Designing a nanobody against a Prevotellaceae bAvd-like domain-containing protein

How does a binder cover a helical surface where greasy side chains lie among acids and bases? Burying nonpolar groups is favorable, but burying a charge without a partner is costly. This site on a bAvd-like domain-containing protein from Prevotellaceae poses that problem.

The target sequence, possibly one domain of the protein: MAAKIASKTRVYRDMKKFLNEVIYIIKDFPKDQRYVVGDRIERTAIDSLHIIARVYMGKDLKTRIADMVELQSNFELLNTLIEIAGEHQWIKGRGKLANLLLLMDSVGRQSTAWKGSLVEALKRSEGERSQC

The starting nanobody: QVQLQESGGGLVQAGGSLRLSCAASGSISSFYLVGWYRQAPGKQRELVAHSYRSFFENYADSVKGRFTISRDNAKNTVYLQMNSLKPEDTAVYYCNARRSLFSAGGSDYWGQGTQVTVSS

Every structure and binding outcome here is computed rather than measured. Numbering runs sequentially along each chain, with no antibody scheme, and CDR1 to CDR3 are the nanobody's binding loops. Each round alters the incumbent, the best design so far.

1. Is the binder better or worse with Arg53→Ser, Phe55→Tyr and Phe56→Leu in CDR2, plus Phe102→Ile in CDR3? Arg53 forms a salt bridge with target Glu83, Phe55 rests on target Glu83 and Glu87, Phe56 covers target Arg94, Leu97, Ala98 and Leu101, and Phe102 lies around target Phe75. Worse, by prediction. No reliable bound arrangement emerges. Losing a charge pair and two rings may contribute, but the effects cannot be separated.

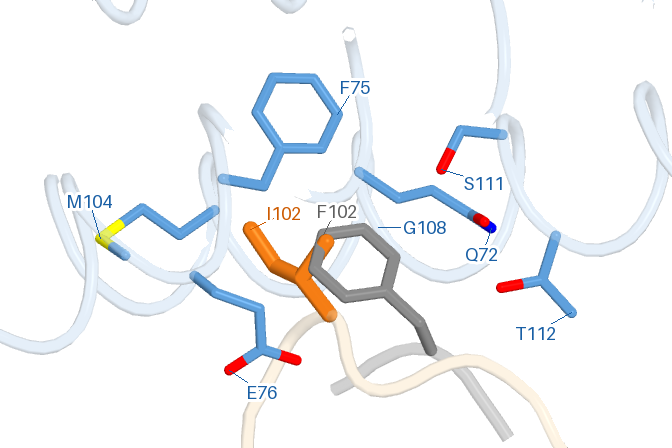
Binder Phe102→Ile near target Gln72, Phe75 and Thr112, with the old side chain gray, the new one orange and target residues blue. Only one of the repeated predictions is pictured each time, with dashes for its possible hydrogen bonds; the discussion ignores those that don't recur across predictions.

2. What is the call on Phe102→Leu alone: keep, cut or indifferent? This CDR3 residue touches target Gln72, Phe75, Glu76 and Gly108 and makes a backbone hydrogen bond to target Thr112. Cut; predicted binding worsens. The variant cannot be placed with confidence. Leucine is also hydrophobic, so the ring's size or flatness probably matters.

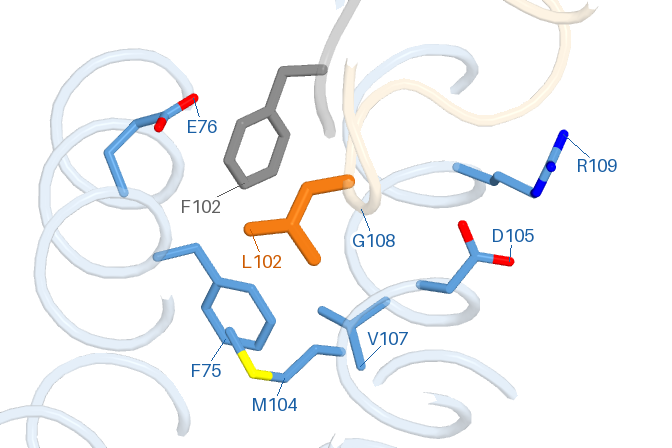
Binder Phe102→Leu, overlaid on the earlier pose, near target Phe75, Glu76 and Gly108.

3. How do Tyr32→Asn, Phe56→Leu, Asn58→Gly and Arg98→Lys look for binding? Tyr32 in CDR1 touches target Asn79, Phe56 and Asn58 in CDR2 both meet target Ala98, and Arg98 in CDR3 pairs with target Asp105. Poor; modelled binding deteriorates. With no dependable pose, contacts cannot explain the result, though smaller side chains may leave gaps.

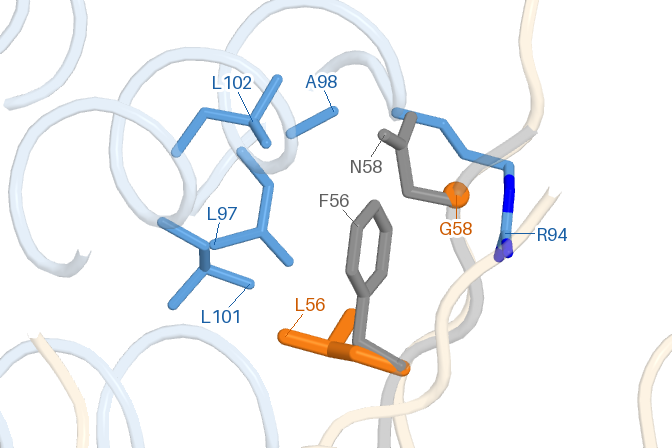
Binder Phe56→Leu and Asn58→Gly, overlaid on the earlier pose, near target Leu97, Ala98 and Leu101.

4. Does Leu101→Phe in CDR3 strengthen the binder's hold? The leucine sits against target Phe75, Met104 and Gly108. No, predicted binding stays roughly where it was, so the swap is dropped. The ring meets target Asn79, Met104 and Asp105. Elsewhere CDR2 gains contacts while CDR3 loses some, and these changes may cancel.

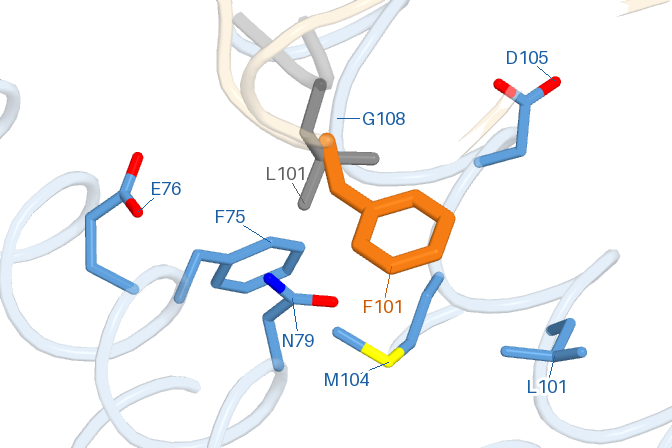
Binder Leu101→Phe near target Phe75, Asn79, Met104 and Asp105.

5. Does Arg98→Tyr make a better or a worse binder? This CDR3 arginine forms a salt bridge with target Asp105 but also lies against the like-charged target Arg109. A worse one is predicted. No trustworthy pose results. The salt bridge is plausibly worth more than any relief from repulsion, although the ring may also fit badly.

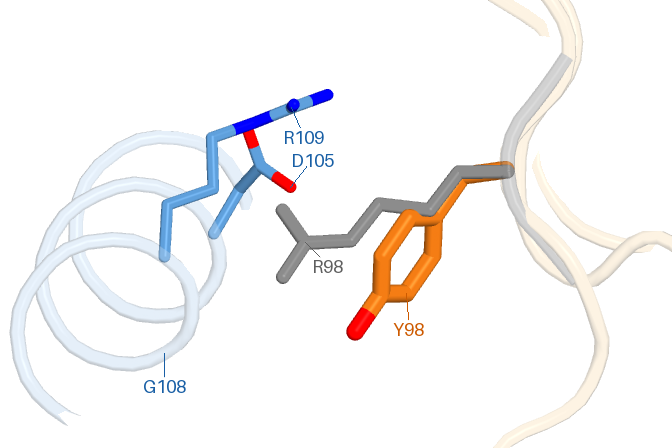
Binder Arg98→Tyr, overlaid on the earlier pose, near target Asp105, Gly108 and Arg109.

6. Keep, cut or indifferent: which fits Phe55→His? The CDR2 ring leans on target Glu83 and Glu87. Indifferent; computed binding is flat, and the incumbent stays. Histidine finds no lasting contact and a few others fade, while binder Arg98 gains a hydrogen bond to the backbone of target Asp105. The original ring seems to contribute little.

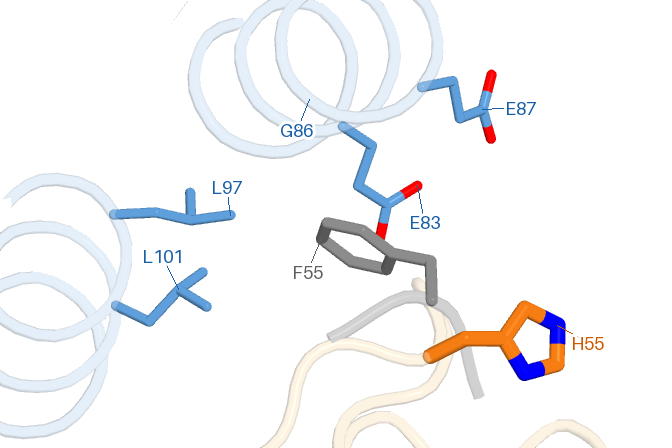
Binder Phe55→His near target Glu83, Gly86 and Glu87.

7. What is the outlook for Phe55→Tyr together with Leu101→Ile, Ala104→Asn and Asp108→Trp in CDR3? Phe55 touches target Glu83 and Glu87, the leucine lies by target Met104, Ala104 meets target Thr112, and Asp108 pairs with target Arg109. Poor; binding is expected to deteriorate. The variant has no convincing placement. Trading a salt bridge for a bulky ring is one suspect, but no swap is isolated.

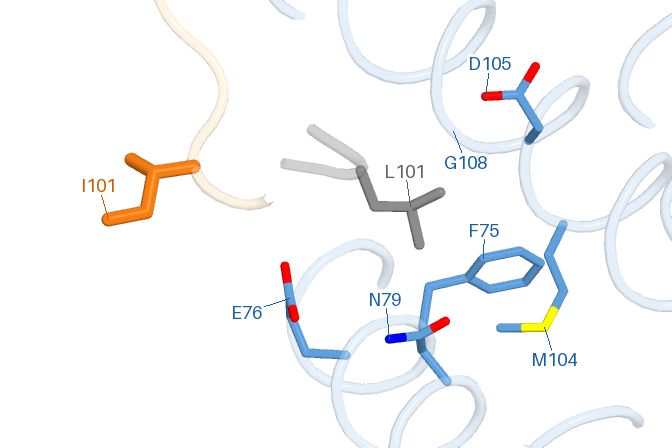
Binder Leu101→Ile, overlaid on the earlier pose, near target Phe75, Met104 and Gly108.

8. Does Ala104→Ser tighten the binder's grip? This small CDR3 residue rests against target Thr112. No, modelled binding is about the same, and the starting design remains the incumbent. Serine makes no consistent contact, suggesting that the alanine's contact is dispensable.

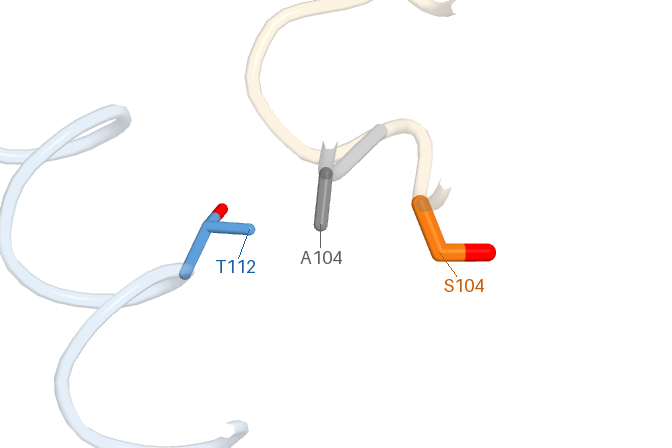
Binder Ala104→Ser beside target Thr112.

9. Do Tyr32→Lys, Glu57→Gln, Leu101→Phe and Asp108→Glu give a better or a worse binder? Tyr32 touches target Asn79, and Glu57 in CDR2 has a backbone hydrogen bond to target Arg94. The leucine meets target Phe75, Met104 and Gly108, and Asp108 pairs with target Arg109. A far better binder is predicted, and all four swaps enter the incumbent. Lys32 forms a salt bridge with target Glu76, Phe101 spreads over target Phe75, Asn79, Leu101, Met104 and Asp105, and Gln57 and Glu108 preserve the old links. Binder Leu33, Tyr37 and Tyr52 gain contacts, while Asn58 and Phe102 shed some. Since Leu101→Phe alone is neutral, the new charge pair is an appealing explanation, but the swaps may work jointly.

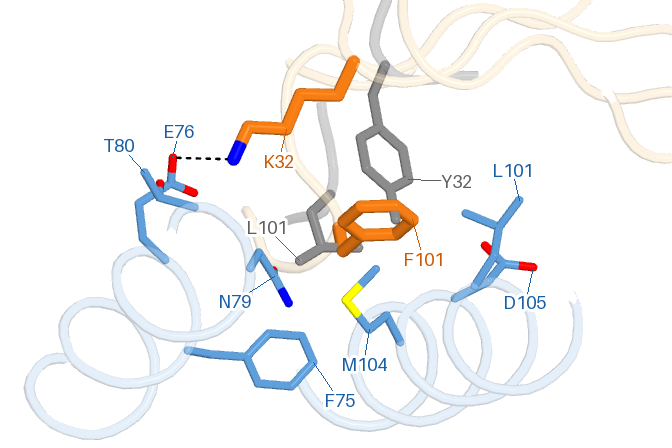
Binder Leu101→Phe and Tyr32→Lys near target Phe75, Glu76, Asn79 and Met104.

10. Is Phe56→Met one to keep, cut or shrug at? The CDR2 ring covers target Arg94, Leu97, Ala98 and Leu101. Cut; predicted binding worsens sharply. No reliable pose is found. A flexible chain is probably a poor substitute for a broad ring on this largely nonpolar patch.

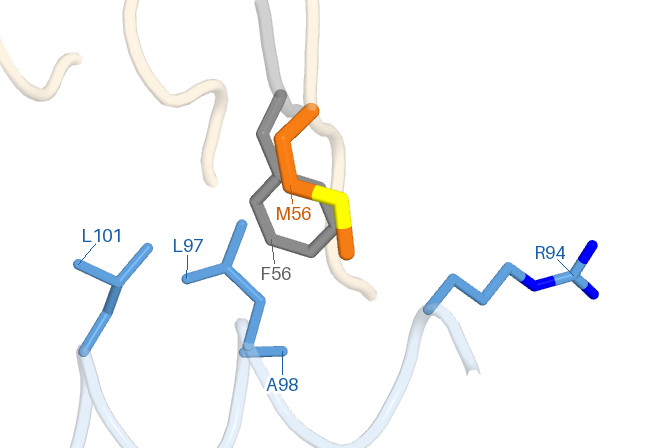
Binder Phe56→Met near target Arg94, Leu97, Ala98 and Leu101.

11. How does Lys32→Arg look for binding? The CDR1 lysine pairs with target Glu76. Promising: computed binding improves, and Arg32 joins the incumbent. It forms salt bridges with both target Glu76 and Glu83, probably because its longer reach and wide guanidinium group can serve two acids at once.

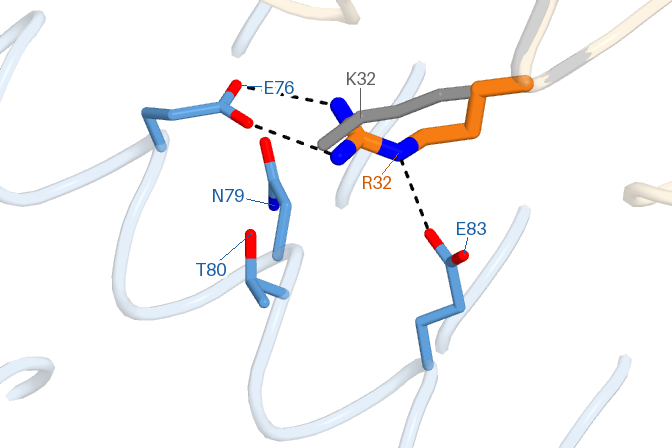
Binder Lys32→Arg near target Glu76, Asn79, Thr80 and Glu83.

12. Do Leu33→Lys, Phe55→Tyr, Asn58→His and Phe102→Tyr strengthen the hold? In this incumbent, Leu33 in CDR1 touches target Leu101, Phe55 lies along target Glu83, Gly86 and Glu87, and Asn58 meets target Ala98. Phe102 nestles among target Met68, Leu71, Gln72, Phe75, Ser111, Thr112 and Lys115. No, predicted binding gets much weaker. Tyr55 and His58 retain their contacts, but Tyr102 keeps only target Gln72. Lys33 pairs with target Asp105 close to the positive Arg109, while binder Arg98 loses its salt bridge. A hydroxyl that resists burial and competition for the acid are both plausible causes.

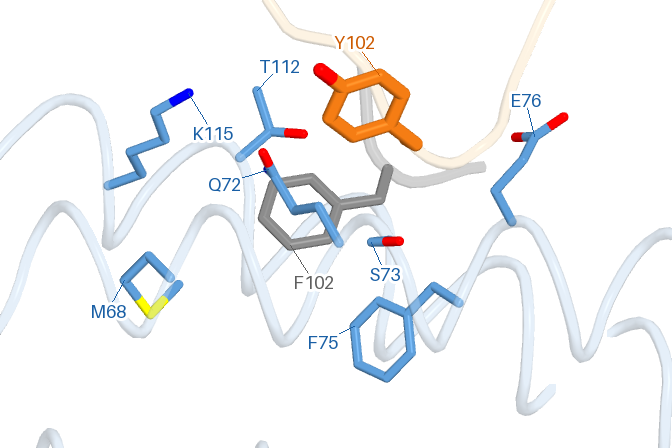
Binder Phe102→Tyr near target Met68, Gln72, Phe75 and Lys115.

13. With Arg32 in place, does Phe56→Met leave the binder better or worse? The ring still covers target Arg94, Leu97, Ala98 and Leu101. Far worse, the prediction says. Methionine reaches the last three but misses Arg94, and binder Leu33 and Tyr52 each lose a nonpolar contact. The ring may help seat its neighbors.

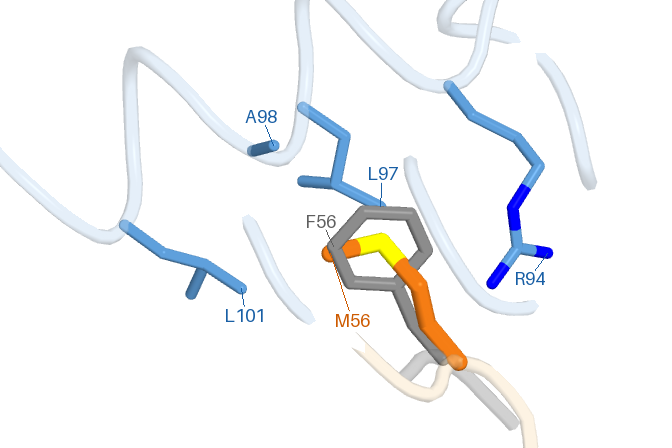
Binder Phe56→Met beside target Arg94, Leu97, Ala98 and Leu101.

14. What is the call on Phe56→Ile? The old ring spans that same target patch, from Arg94 to Leu101. Cut; modelled binding falls steeply. Isoleucine touches only target Leu97 and Leu101, and binder Gln57 loses its backbone hydrogen bond to target Arg94. Binder Tyr52 and Phe101 gain contacts, but these apparently cannot make up for the reduced coverage.

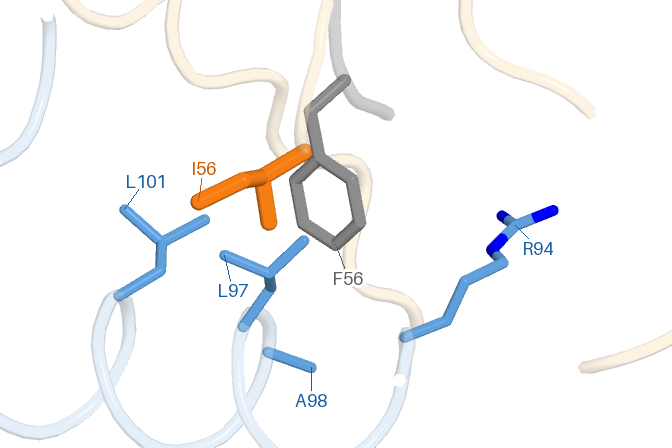
Binder Phe56→Ile near target Arg94, Leu97, Ala98 and Leu101.

15. Does Arg32→Asn strengthen the binder's grip? The CDR1 arginine bridges target Glu76 and Glu83. No, binding is predicted to be far weaker. Asparagine only grazes target Asn79, the nanobody shifts, and binder Leu33, Tyr37 and Tyr52 lose contacts as a few others form. A short, neutral side chain likely cannot anchor the loop to these acids.

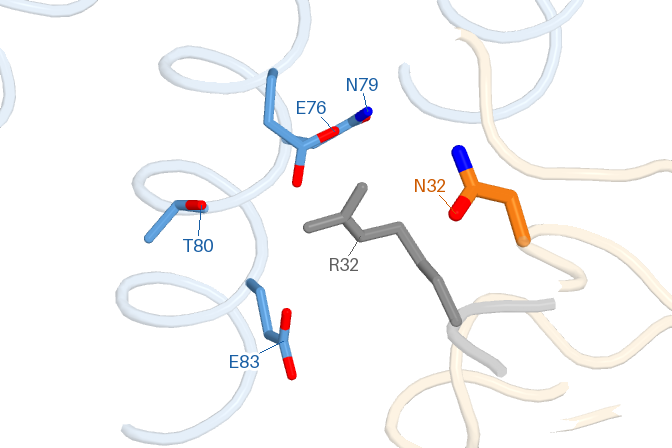
Binder Arg32→Asn near target Glu76, Asn79 and Glu83.

The best design overall comes from round 11: QVQLQESGGGLVQAGGSLRLSCAASGSISSFRLVGWYRQAPGKQRELVAHSYRSFFQNYADSVKGRFTISRDNAKNTVYLQMNSLKPEDTAVYYCNARRSFFSAGGSEYWGQGTQVTVSS

It carries Tyr32→Arg, Glu57→Gln, Leu101→Phe and Asp108→Glu. It is predicted to bind far better than the start, with moderate confidence in the modelled interface.

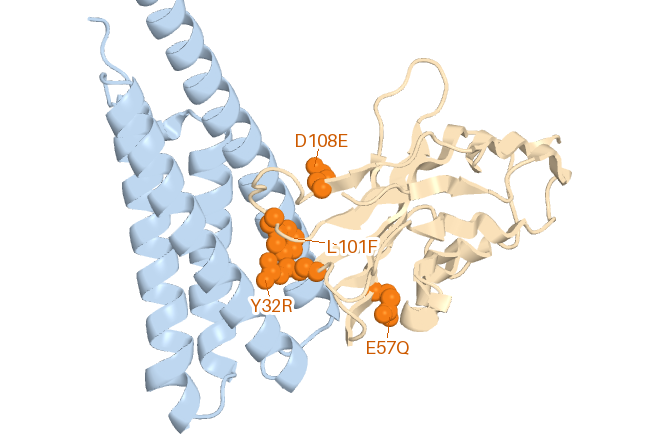
The final complex, with the target pale blue, the binder pale orange and side chains that differ from the start as orange spheres.

What does this target want from a binder? The predictions favor two phenylalanines: Phe56 on the patch around target Leu97, and Phe102 beside target Phe75. They also favor matched charges, above all binder Arg32 between target Glu76 and Glu83, and binder Arg98 against target Asp105. Binder Arg53 and Glu108 add salt bridges and Phe101 adds packing, though their separate benefits are unproven. Binder positions 55 and 104 appear more forgiving. The predictions argue against replacing either key ring with a nonaromatic side chain or removing the positive charge at binder position 32 or 98, and, less certainly, against tyrosine at 102 or lysine at 33.